Fitting a minibinder to a LysR family substrate-binding protein

This site mixes oily leucine, isoleucine and phenylalanine side chains with charged groups and loop backbone. A binder has to shield the former from water without leaving the latter short of partners. The target is the LysR family transcriptional regulator substrate-binding protein of Sporolactobacillus inulinus, possibly just one domain of it.

Target sequence: TELPVIIFLSFRYPFLHNYTASTTRGELDCGFVNKLEIKSFQITSLKKDRILCIVSPQSKLYHQKTVSFDQLRKQPFIMPAFGGNHEVKQLLAAHNCKPEIRFELMEENAILAMVRNHLGISILPELVLPDQIAPLKAIPFSEESFRTIGLATRIPPSPAAKCFAEITKELIAEFA

Starting binder, 63 residues: DFFFFLFDTKNYSPEEKKILKHLLKRAKELIKKDGDPTPETAKQVMLFIQFLFRLIIKSRKHQ

Backbone model:
């Protein structure tokens, strides 16, 4: 059972999870989401968050500048389970990719530890990665692979939510 | 002044610190304009600003 999901970004963004629960109960006016439509909210697309392949130095893929989804088929795979596995499963299905799943983990640091110990490769959104993952590499896919991060504002927005949305859009345009 | 407790700036570049300073200035303006009735509202604004900062920094790092 999926939440009516405004999420997903990870345990690193607990306020986004709380926002999802609060907006369902009408307690919050706005928040960041990875969905394009939510009833009673306006969604403004902010950025594409890349989905990246995580490999150790022992991987045959380690020195590639990009990887294809076909190359995952023959690799032991560590499946991320955040958000009920939905986004990762949909991405793999969209590319006709059925990797050999060896482990399924809820937490990104555990996934990174498994990859570091040469137990398989994984895929993770760029936003959830630590600033440093060396000696691991996060390699982009040659195929289009991203999730869209948006700003959800209730309709009609409170004055604070309206102001925050304007500031968010301005800062994204100026600095991102 | 709880704004400063949400950020550990030791590892940020000068450009990242400039961006953070700008974001914090705008957050203070937002709280003042809202006629803020609660500290909880201010904390929620700062958490949203923290996420926005991470989104900006991660986007710039990998472009």
């Amino acid at each position: 059972t999926e939440l009516p999901v405004i999420i997903f970004l990870s345990f690193r963004y607990p306020f986004l999870h709380n926002y999802t629960a609060s907006t369902t109960r009408g307690e919050l006016d706005c928040g960041f989401v990875n969905k394009l439509e939510i009833k009673s909210f306006q969604i403004t697309s902010l950025k594409k968050d890349r989905i990246l392949c995580i490999v150790s130095p022992q991987s045959k893929l380690y020195h590639q500048k990009t990887v294809s989804f076909d190359q995952l088929r023959k690799q032991p795979f560590i499946m991320p389970a955040f958000g009920g596995n939905h986004e990762v499963k949909q991405l793999l299905a969209a590319h006709n990719c059925k990797p050999e799943i060896r482990f399924e983990l809820m937490e990104e640091n555990a996934i990174l530890a498994m990859v570091r110990n040469h137990l398989g490769i994984s895929i993770l959104p760029e936003l959830v990665l630590p600033d440093q993952i060396a000696p691991l590499k996060a390699i982009p896919f040659s195929e289009e692979s991203f999730r869209t991060i948006g700003l959800a504002t209730r309709i009609p927005p409170s004055p604070a939510a309206k102001c925050f949305a304007e500031i968010t859009k301005e800062l994204i345009a100026e600095f991102a | 002044d709880f704004f400063f407790f949400l950020f550990d700036t030791k590892n940020y570049s000068p450009e990242e610190k400039k961006i953070l300073k700008h974001l914090l200035k705008r957050a203070k303006e937002l709280i003042k304009k809202d006629g803020d009735p609660t500290p909880e509202t201010a904390k929620q604004v700062m958490l949203f600003i923290q996420f926005l900062f991470r989104l900006i920094i991660k986007s710039r790092k990998h472009q």

Every structure and every effect on binding here is computed by a model, and none is measured. Each round makes substitutions in the reference, meaning the best design so far. Substituted residues are always the binder's, and the partners named for them are the target's.

1. Q: Binder Gln44 has no steady partner, while Leu55, also in helix 3, rests against target Leu46, Lys47, Ile149 and Ile172. Q44Y with L55M: keep or toss, binding-wise?
A: Either; predicted binding is about the same, so the reference stays. The binder shifts, Tyr44 reaches Ile6, and Met55 meets Phe32, Lys47, Leu127 and Ile149. Methionine seems to trade one set of nonpolar contacts for another.

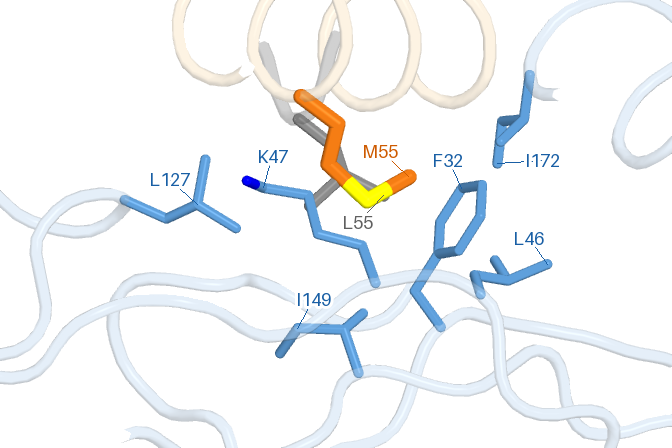
L55M near target Phe32, Lys47, Leu127 and Ile149, with the old side chain gray, the new one orange and target residues blue. In every panel, a dashed line is a polar contact in that particular model; the text follows the consensus of the predictions, so the two can differ.

2. Q: In helix 3, Phe48 lies against target Phe15, Tyr19, Cys30, Gly31, Phe32 and Phe164, and Ser59 against Lys47. How is binding affected by F48L with S59T?
A: Positively, the model predicts, and this becomes the reference. Leu48 retains only Phe32 and Phe164, while Thr59 stays on Lys47. A smaller side chain may fit better between the target's rings, or threonine's methyl group may help; the two effects cannot be separated.

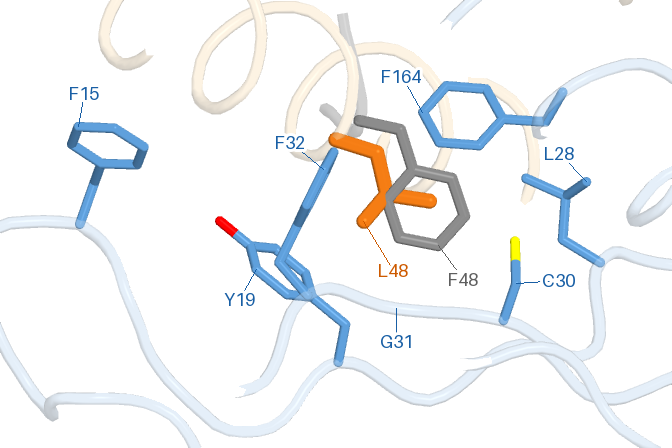
F48L among target Phe15, Tyr19, Phe32 and Phe164.

3. Q: In helix 2, Leu23 touches target Leu171, and Leu30 touches Cys163 and Phe164. Ile49, in helix 3, grazes Phe164. Do L23I, L30Q and I49V together hurt binding?
A: No, predicted binding is essentially unchanged, and the reference stands. In a shifted pose, Ile23 and Val49 keep the old partners and Gln30 meets Cys163 and Ile167. A new hydrogen bond from binder His22 to target Glu174 may offset placing a polar amide on oily surface.

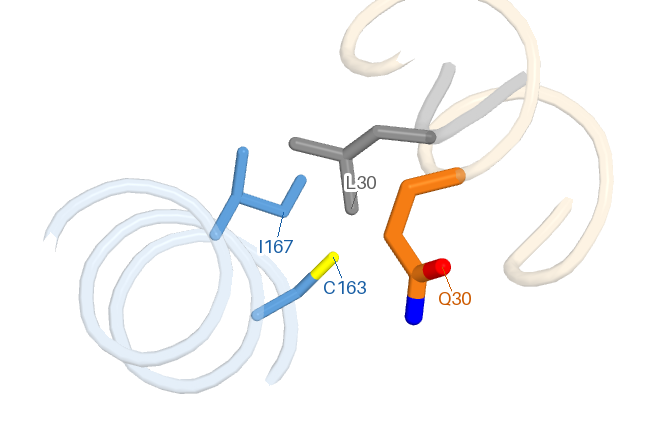
L30Q beside target Cys163 and Ile167, with the old binder overlaid on the new pose.

4. Q: Lys58, in helix 3, leans on target Glu126 and Leu127 and hydrogen-bonds to the Leu129 backbone. Is binding lost with K58R?
A: No, it is preserved in the prediction, and Lys58 stays. Arg58 bonds to the backbones of Glu126 and Leu129, touches Leu127 and forms a salt bridge with Asp131. These extra polar links may barely repay the cost of displacing water.

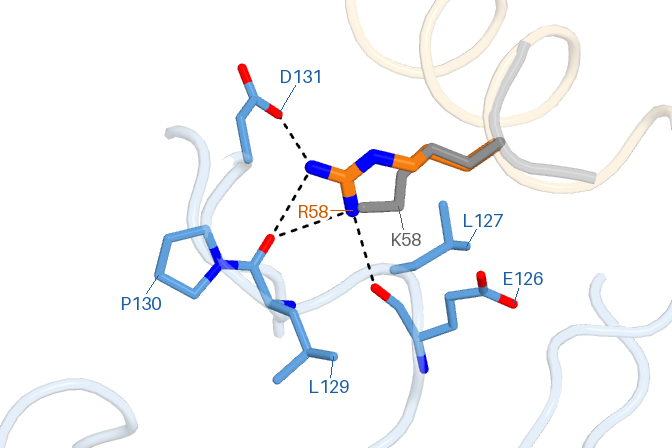
K58R beside target Glu126, Leu127, Leu129 and Asp131.

5. Q: Binder Gln44 still lacks a steady partner. Suppose Q44S were introduced. What would happen to binding?
A: Probably little change, by the model's account, so the reference holds. Ser44 only brushes Tyr19. With tyrosine also making no clear difference in round 1, this position appears peripheral.

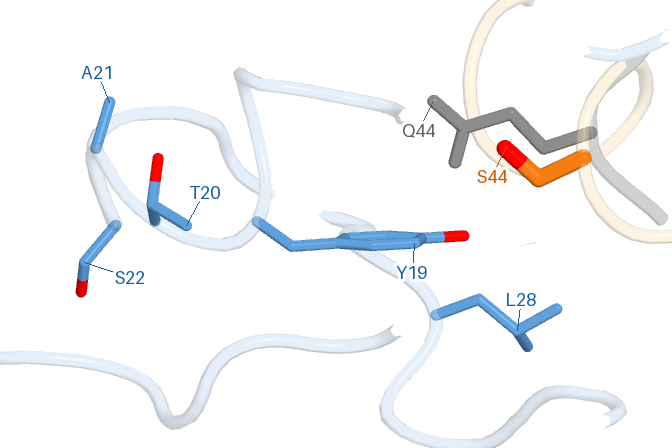
Q44S near target Tyr19 and Leu28.

6. Q: In helix 3, Val45 skims target Leu28, and Phe51 sits among Leu16, Phe32, Leu127 and Ile149. What would you expect from V45L with F51L?
A: Expect roughly unchanged binding in the prediction, and the same reference. The binder repositions, leaving Leu45 grazing Phe164 and Leu51 against Phe15 and Phe32. Other gains, such as binder Leu52 reaching target Phe164, may compensate for the missing ring.

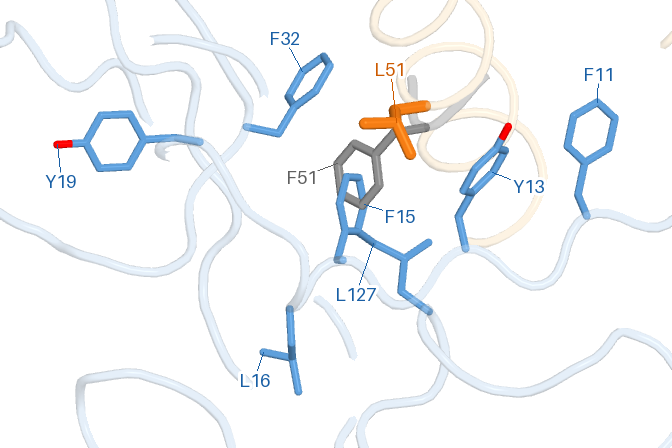
F51L among target Phe15, Leu16, Phe32 and Leu127.

7. Q: Lys33, in helix 2, hardly reaches target Cys163. Arg54, in helix 3, bonds to the Leu127 and Leu129 backbones and pairs with Asp131. K33V with R54K: keep or toss?
A: Keep; predicted binding improves, giving a new reference. Val33 settles onto Pro159, Ala160 and Cys163, while Lys54 retains only Leu127, through packing and a backbone bond. Valine plausibly suits that nonpolar patch better than a charged lysine, though neither substitution is tried alone.

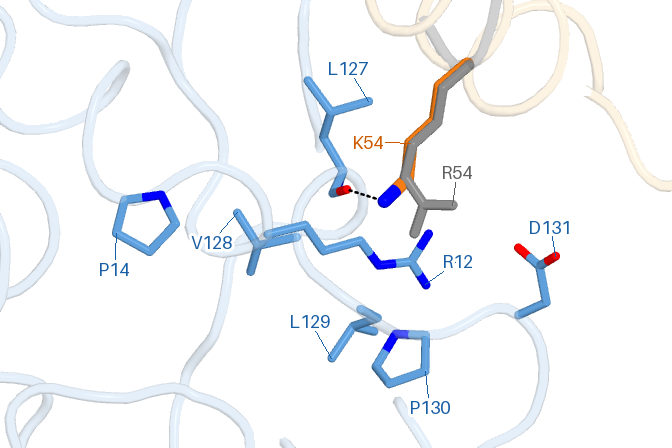
R54K beside target Leu127, Leu129 and Asp131.

8. Q: Binder Leu23 rests on target Leu171. How is binding affected by L23I alone?
A: It isn't, really, according to the model, and Leu23 remains. Ile23 touches the same Leu171, suggesting that this contact accepts either branching pattern.

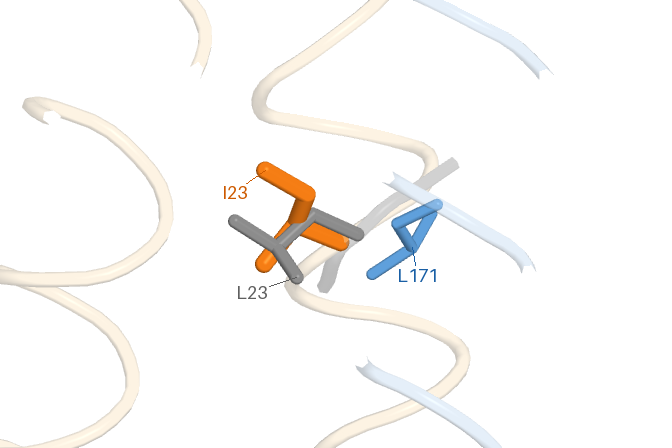
L23I next to target Leu171.

9. Q: Binder Lys54 lies against target Leu127 and bonds to its backbone. Does K54P hurt binding?
A: Yes, it hurts predicted binding, and the substitution is dropped. Pro54 scarcely touches Leu127 and loses the bond. Proline also lacks the backbone NH that a helix needs, so strain in helix 3 is a likely cause.

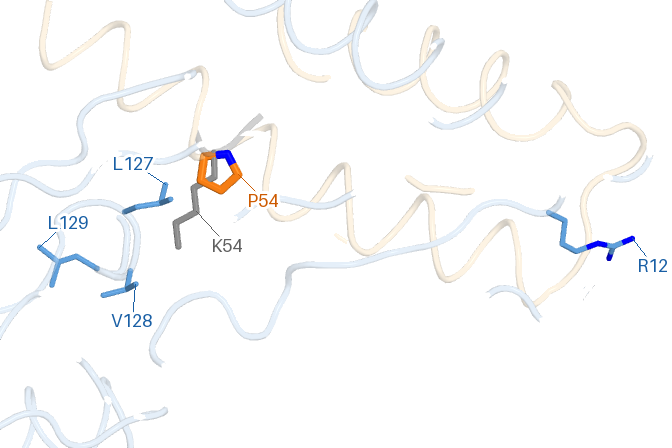
K54P near target Leu127 and Leu129.

10. Q: Binder Leu48 contacts target Phe32 and Phe164; Phe51 contacts Leu9, Phe32, Leu127 and Ile149; and Lys54 holds Leu127. Is binding lost with L48I, F51H and K54M?
A: No, modelled binding is preserved, and the reference is unchanged. Ile48 meets Leu28, Cys30 and Phe164, His51 meets Ser10 and Phe32, and Met54 has no steady partner. Losing the bond at 54 is tolerable here, which suggests that proline's problem is its backbone.

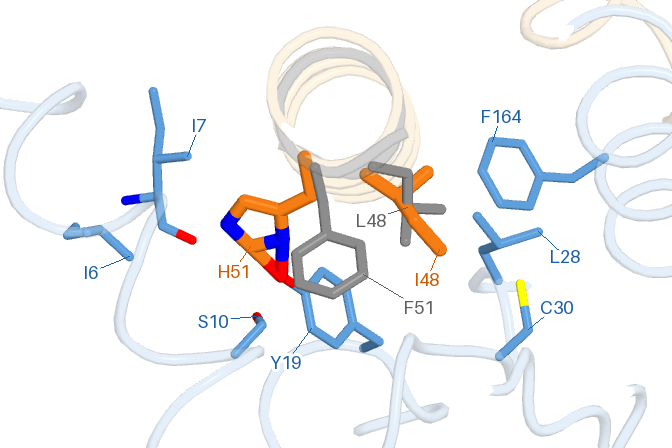
L48I and F51H near target Ser10, Leu28, Cys30 and Phe164.

11. Q: Binder Phe51 has those same partners, and Thr59 lies on target Lys47. Suppose F51T and T59S were introduced. What would happen to binding?
A: Probably little change in the prediction, so neither is carried forward. Thr51 hydrogen-bonds to Ser10 and touches Phe32, while Ser59 bonds to Lys47 and touches Ala176. The new polar links may balance the lost aromatic packing.

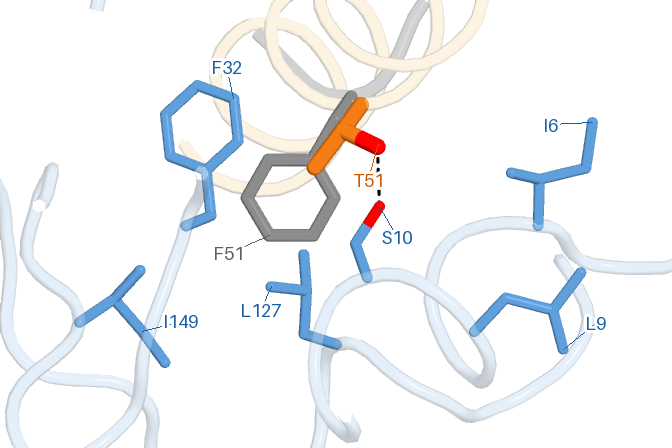
F51T among target Leu9, Ser10, Phe32 and Leu127.

12. Q: Binder Lys58 now bonds to the backbones of target Glu126 and Leu129 and rests on Leu127. What would you expect from K58V?
A: Stronger binding is predicted, and this becomes the reference. Val58 sits against Glu126 and Leu127, and binder Lys54 gives up its Leu127 backbone bond while gaining a salt bridge to target Asp131. Since arginine at 58 brings no gain, compact nonpolar packing seems to suit this spot better than a long, flexible cation.

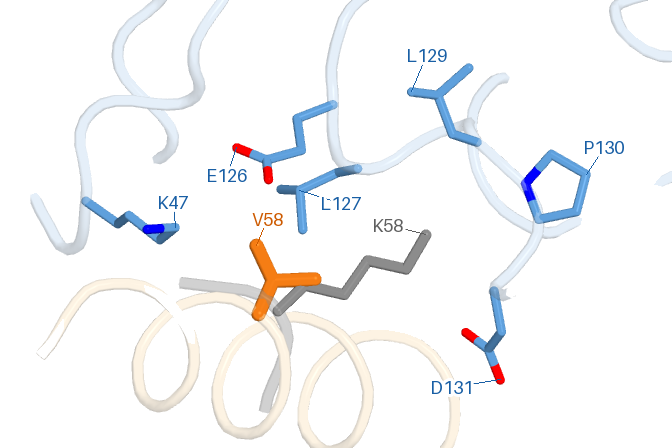
K58V beside target Glu126, Leu127 and Asp131.

13. Q: Binder Ser13, in a loop, has no steady partner. Asp34, in helix 2, grazes target Pro159 and Ala160, and Leu48 contacts Leu28, Phe32 and Phe164. S13T, D34S and L48A: keep or toss?
A: Keep; computed binding improves, and all three enter the reference. Thr13 remains unengaged, and Ala48 meets Leu9 and Phe164. The pose moves, bringing binder Ser34, Leu30 and Thr41 against target Phe11. Less bulk at 48 or less charge at 34 may permit this seating, but the credit cannot be divided.

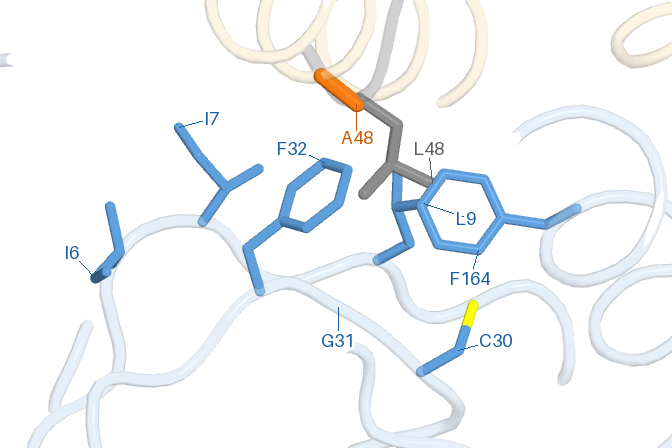
L48A among target Leu9, Phe32 and Phe164.

14. Q: Arg60, in helix 3, hydrogen-bonds to the backbone of target Phe175. His62, in the tail, touches Arg50 and bonds to Glu126. How is binding affected by R60L with H62N?
A: Very negatively, the model predicts, and both are discarded. Asn62 keeps the Glu126 bond, but Leu60 only grazes Phe175 and has no side-chain hydrogen-bond donor. Binder His22 also loses target Phe175, while Arg26 and Leu52 lose target Leu171. Removing arginine may loosen the hold on this whole target helix.

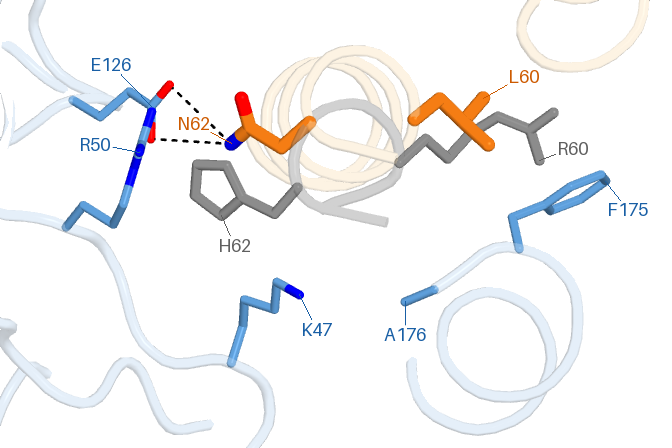
H62N and R60L near target Arg50, Glu126 and Phe175.

15. Q: Binder Asn11, in a loop, brushes target Gln132, and Arg60 bonds to the Phe175 backbone. Do N11T and R60I hurt binding?
A: Yes, predicted binding falls sharply, and the reference stays. Thr11 has no steady partner. Ile60 packs against Phe175, and binder Gln63 picks up a bond to that residue's backbone, apparently without making up the loss. Neither round isolates position 60, but two large drops sharing the removal of arginine implicate it.

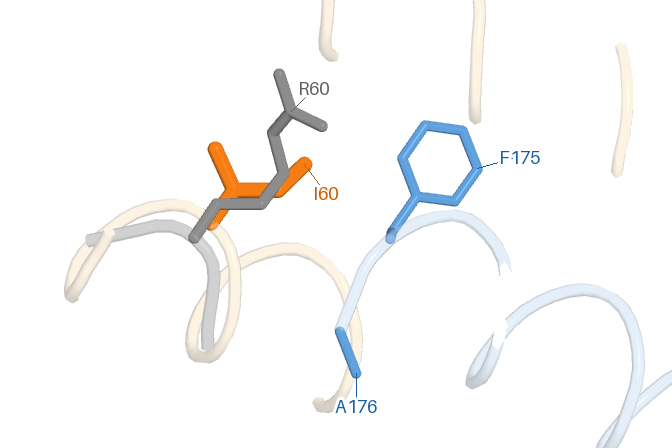
R60I beside target Phe175 and Ala176.

16. Q: Binder Leu55 touches target Leu46, Lys47 and Ile172. Is binding lost with L55I?
A: No, it is preserved in the model, and Leu55 stays. Ile55 exchanges those partners for Leu127. Like methionine earlier, it suggests that this area accepts several nonpolar shapes.

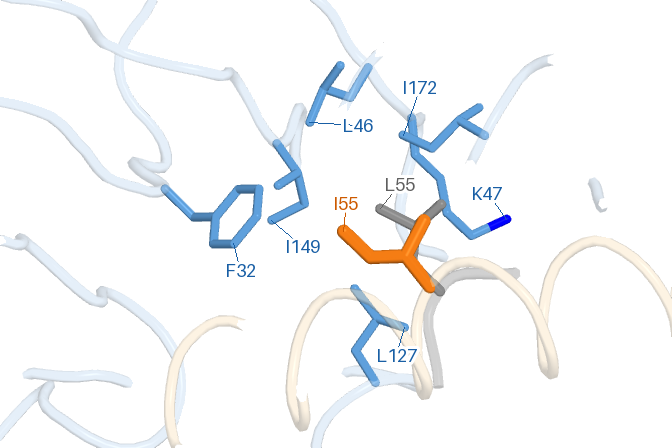
L55I among target Leu46, Lys47, Leu127 and Ile172.

17. Q: Binder Leu23 touches target Leu171 and Phe175, Ile49 has no steady partner, and Lys54 bonds to the Leu129 backbone and pairs with Asp131. Suppose L23V, I49F and K54R were introduced. What would happen to binding?
A: It would likely improve, the model says, making this the reference. Val23 keeps Leu171, and Phe49 spreads across Phe164, Ile167 and Leu171. Arg54 touches Leu127, bonds to the backbones of Glu126, Leu127 and Leu129, and keeps the salt bridge. The ring plausibly fills unused hydrophobic space. Arginine may help too, although round 7 improves while removing it, and no substitution here is isolated.

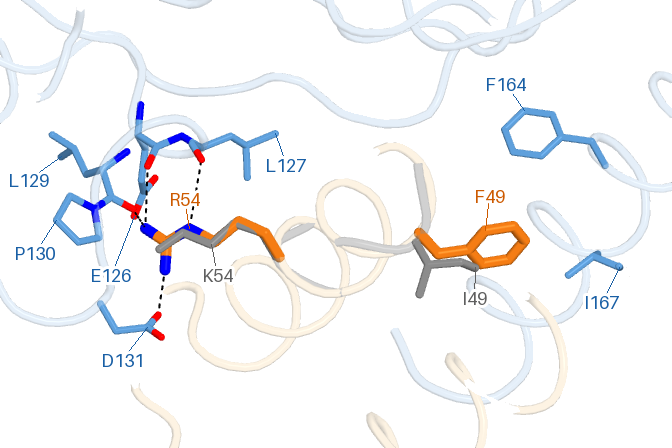
K54R and I49F near target Glu126, Leu127, Leu129, Asp131, Phe164 and Ile167.

The round 17 design is the best overall, with a confidently modelled interface and far better predicted binding than the start. It carries S13T, L23V, K33V, D34S, F48A, I49F, K58V and S59T, and position 54 is back to arginine.

Final binder: DFFFFLFDTKNYTPEEKKILKHVLKRAKELIKVSGDPTPETAKQVMLAFQFLFRLIIVTRKHQ

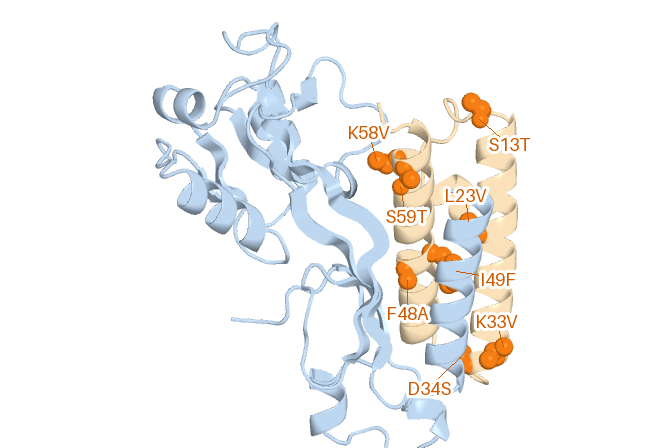
The whole final complex, with the target pale blue, the binder pale orange and side chains that differ from the start as orange spheres.

The predictions favor broad nonpolar coverage of the target helix running from Cys163 to Phe175. Binder Ile19, Val23, Leu30, Val33, Phe49, Leu52 and Ile56 supply it, with Arg26 pairing with target Glu170 alongside. Binder Phe51 and Leu55 cover the neighboring strands at target Phe32, Leu46 and Ile149, and both positions tolerate some variation. The favored designs have small side chains at binder positions 34 and 48 and an aromatic ring at 49, though each arrives with other substitutions.

Around the edges, the predictions favor compact valine at binder position 58, the one gain traced to a single substitution, and arginine at 60 to bond to the target's Phe175 backbone. Lysine or arginine at binder position 54 complements target Asp131 and the nearby backbone, without appearing essential. The predictions argue against proline at 54, against leucine or isoleucine in place of Arg60, and against assuming that extra contacts mean better predicted binding.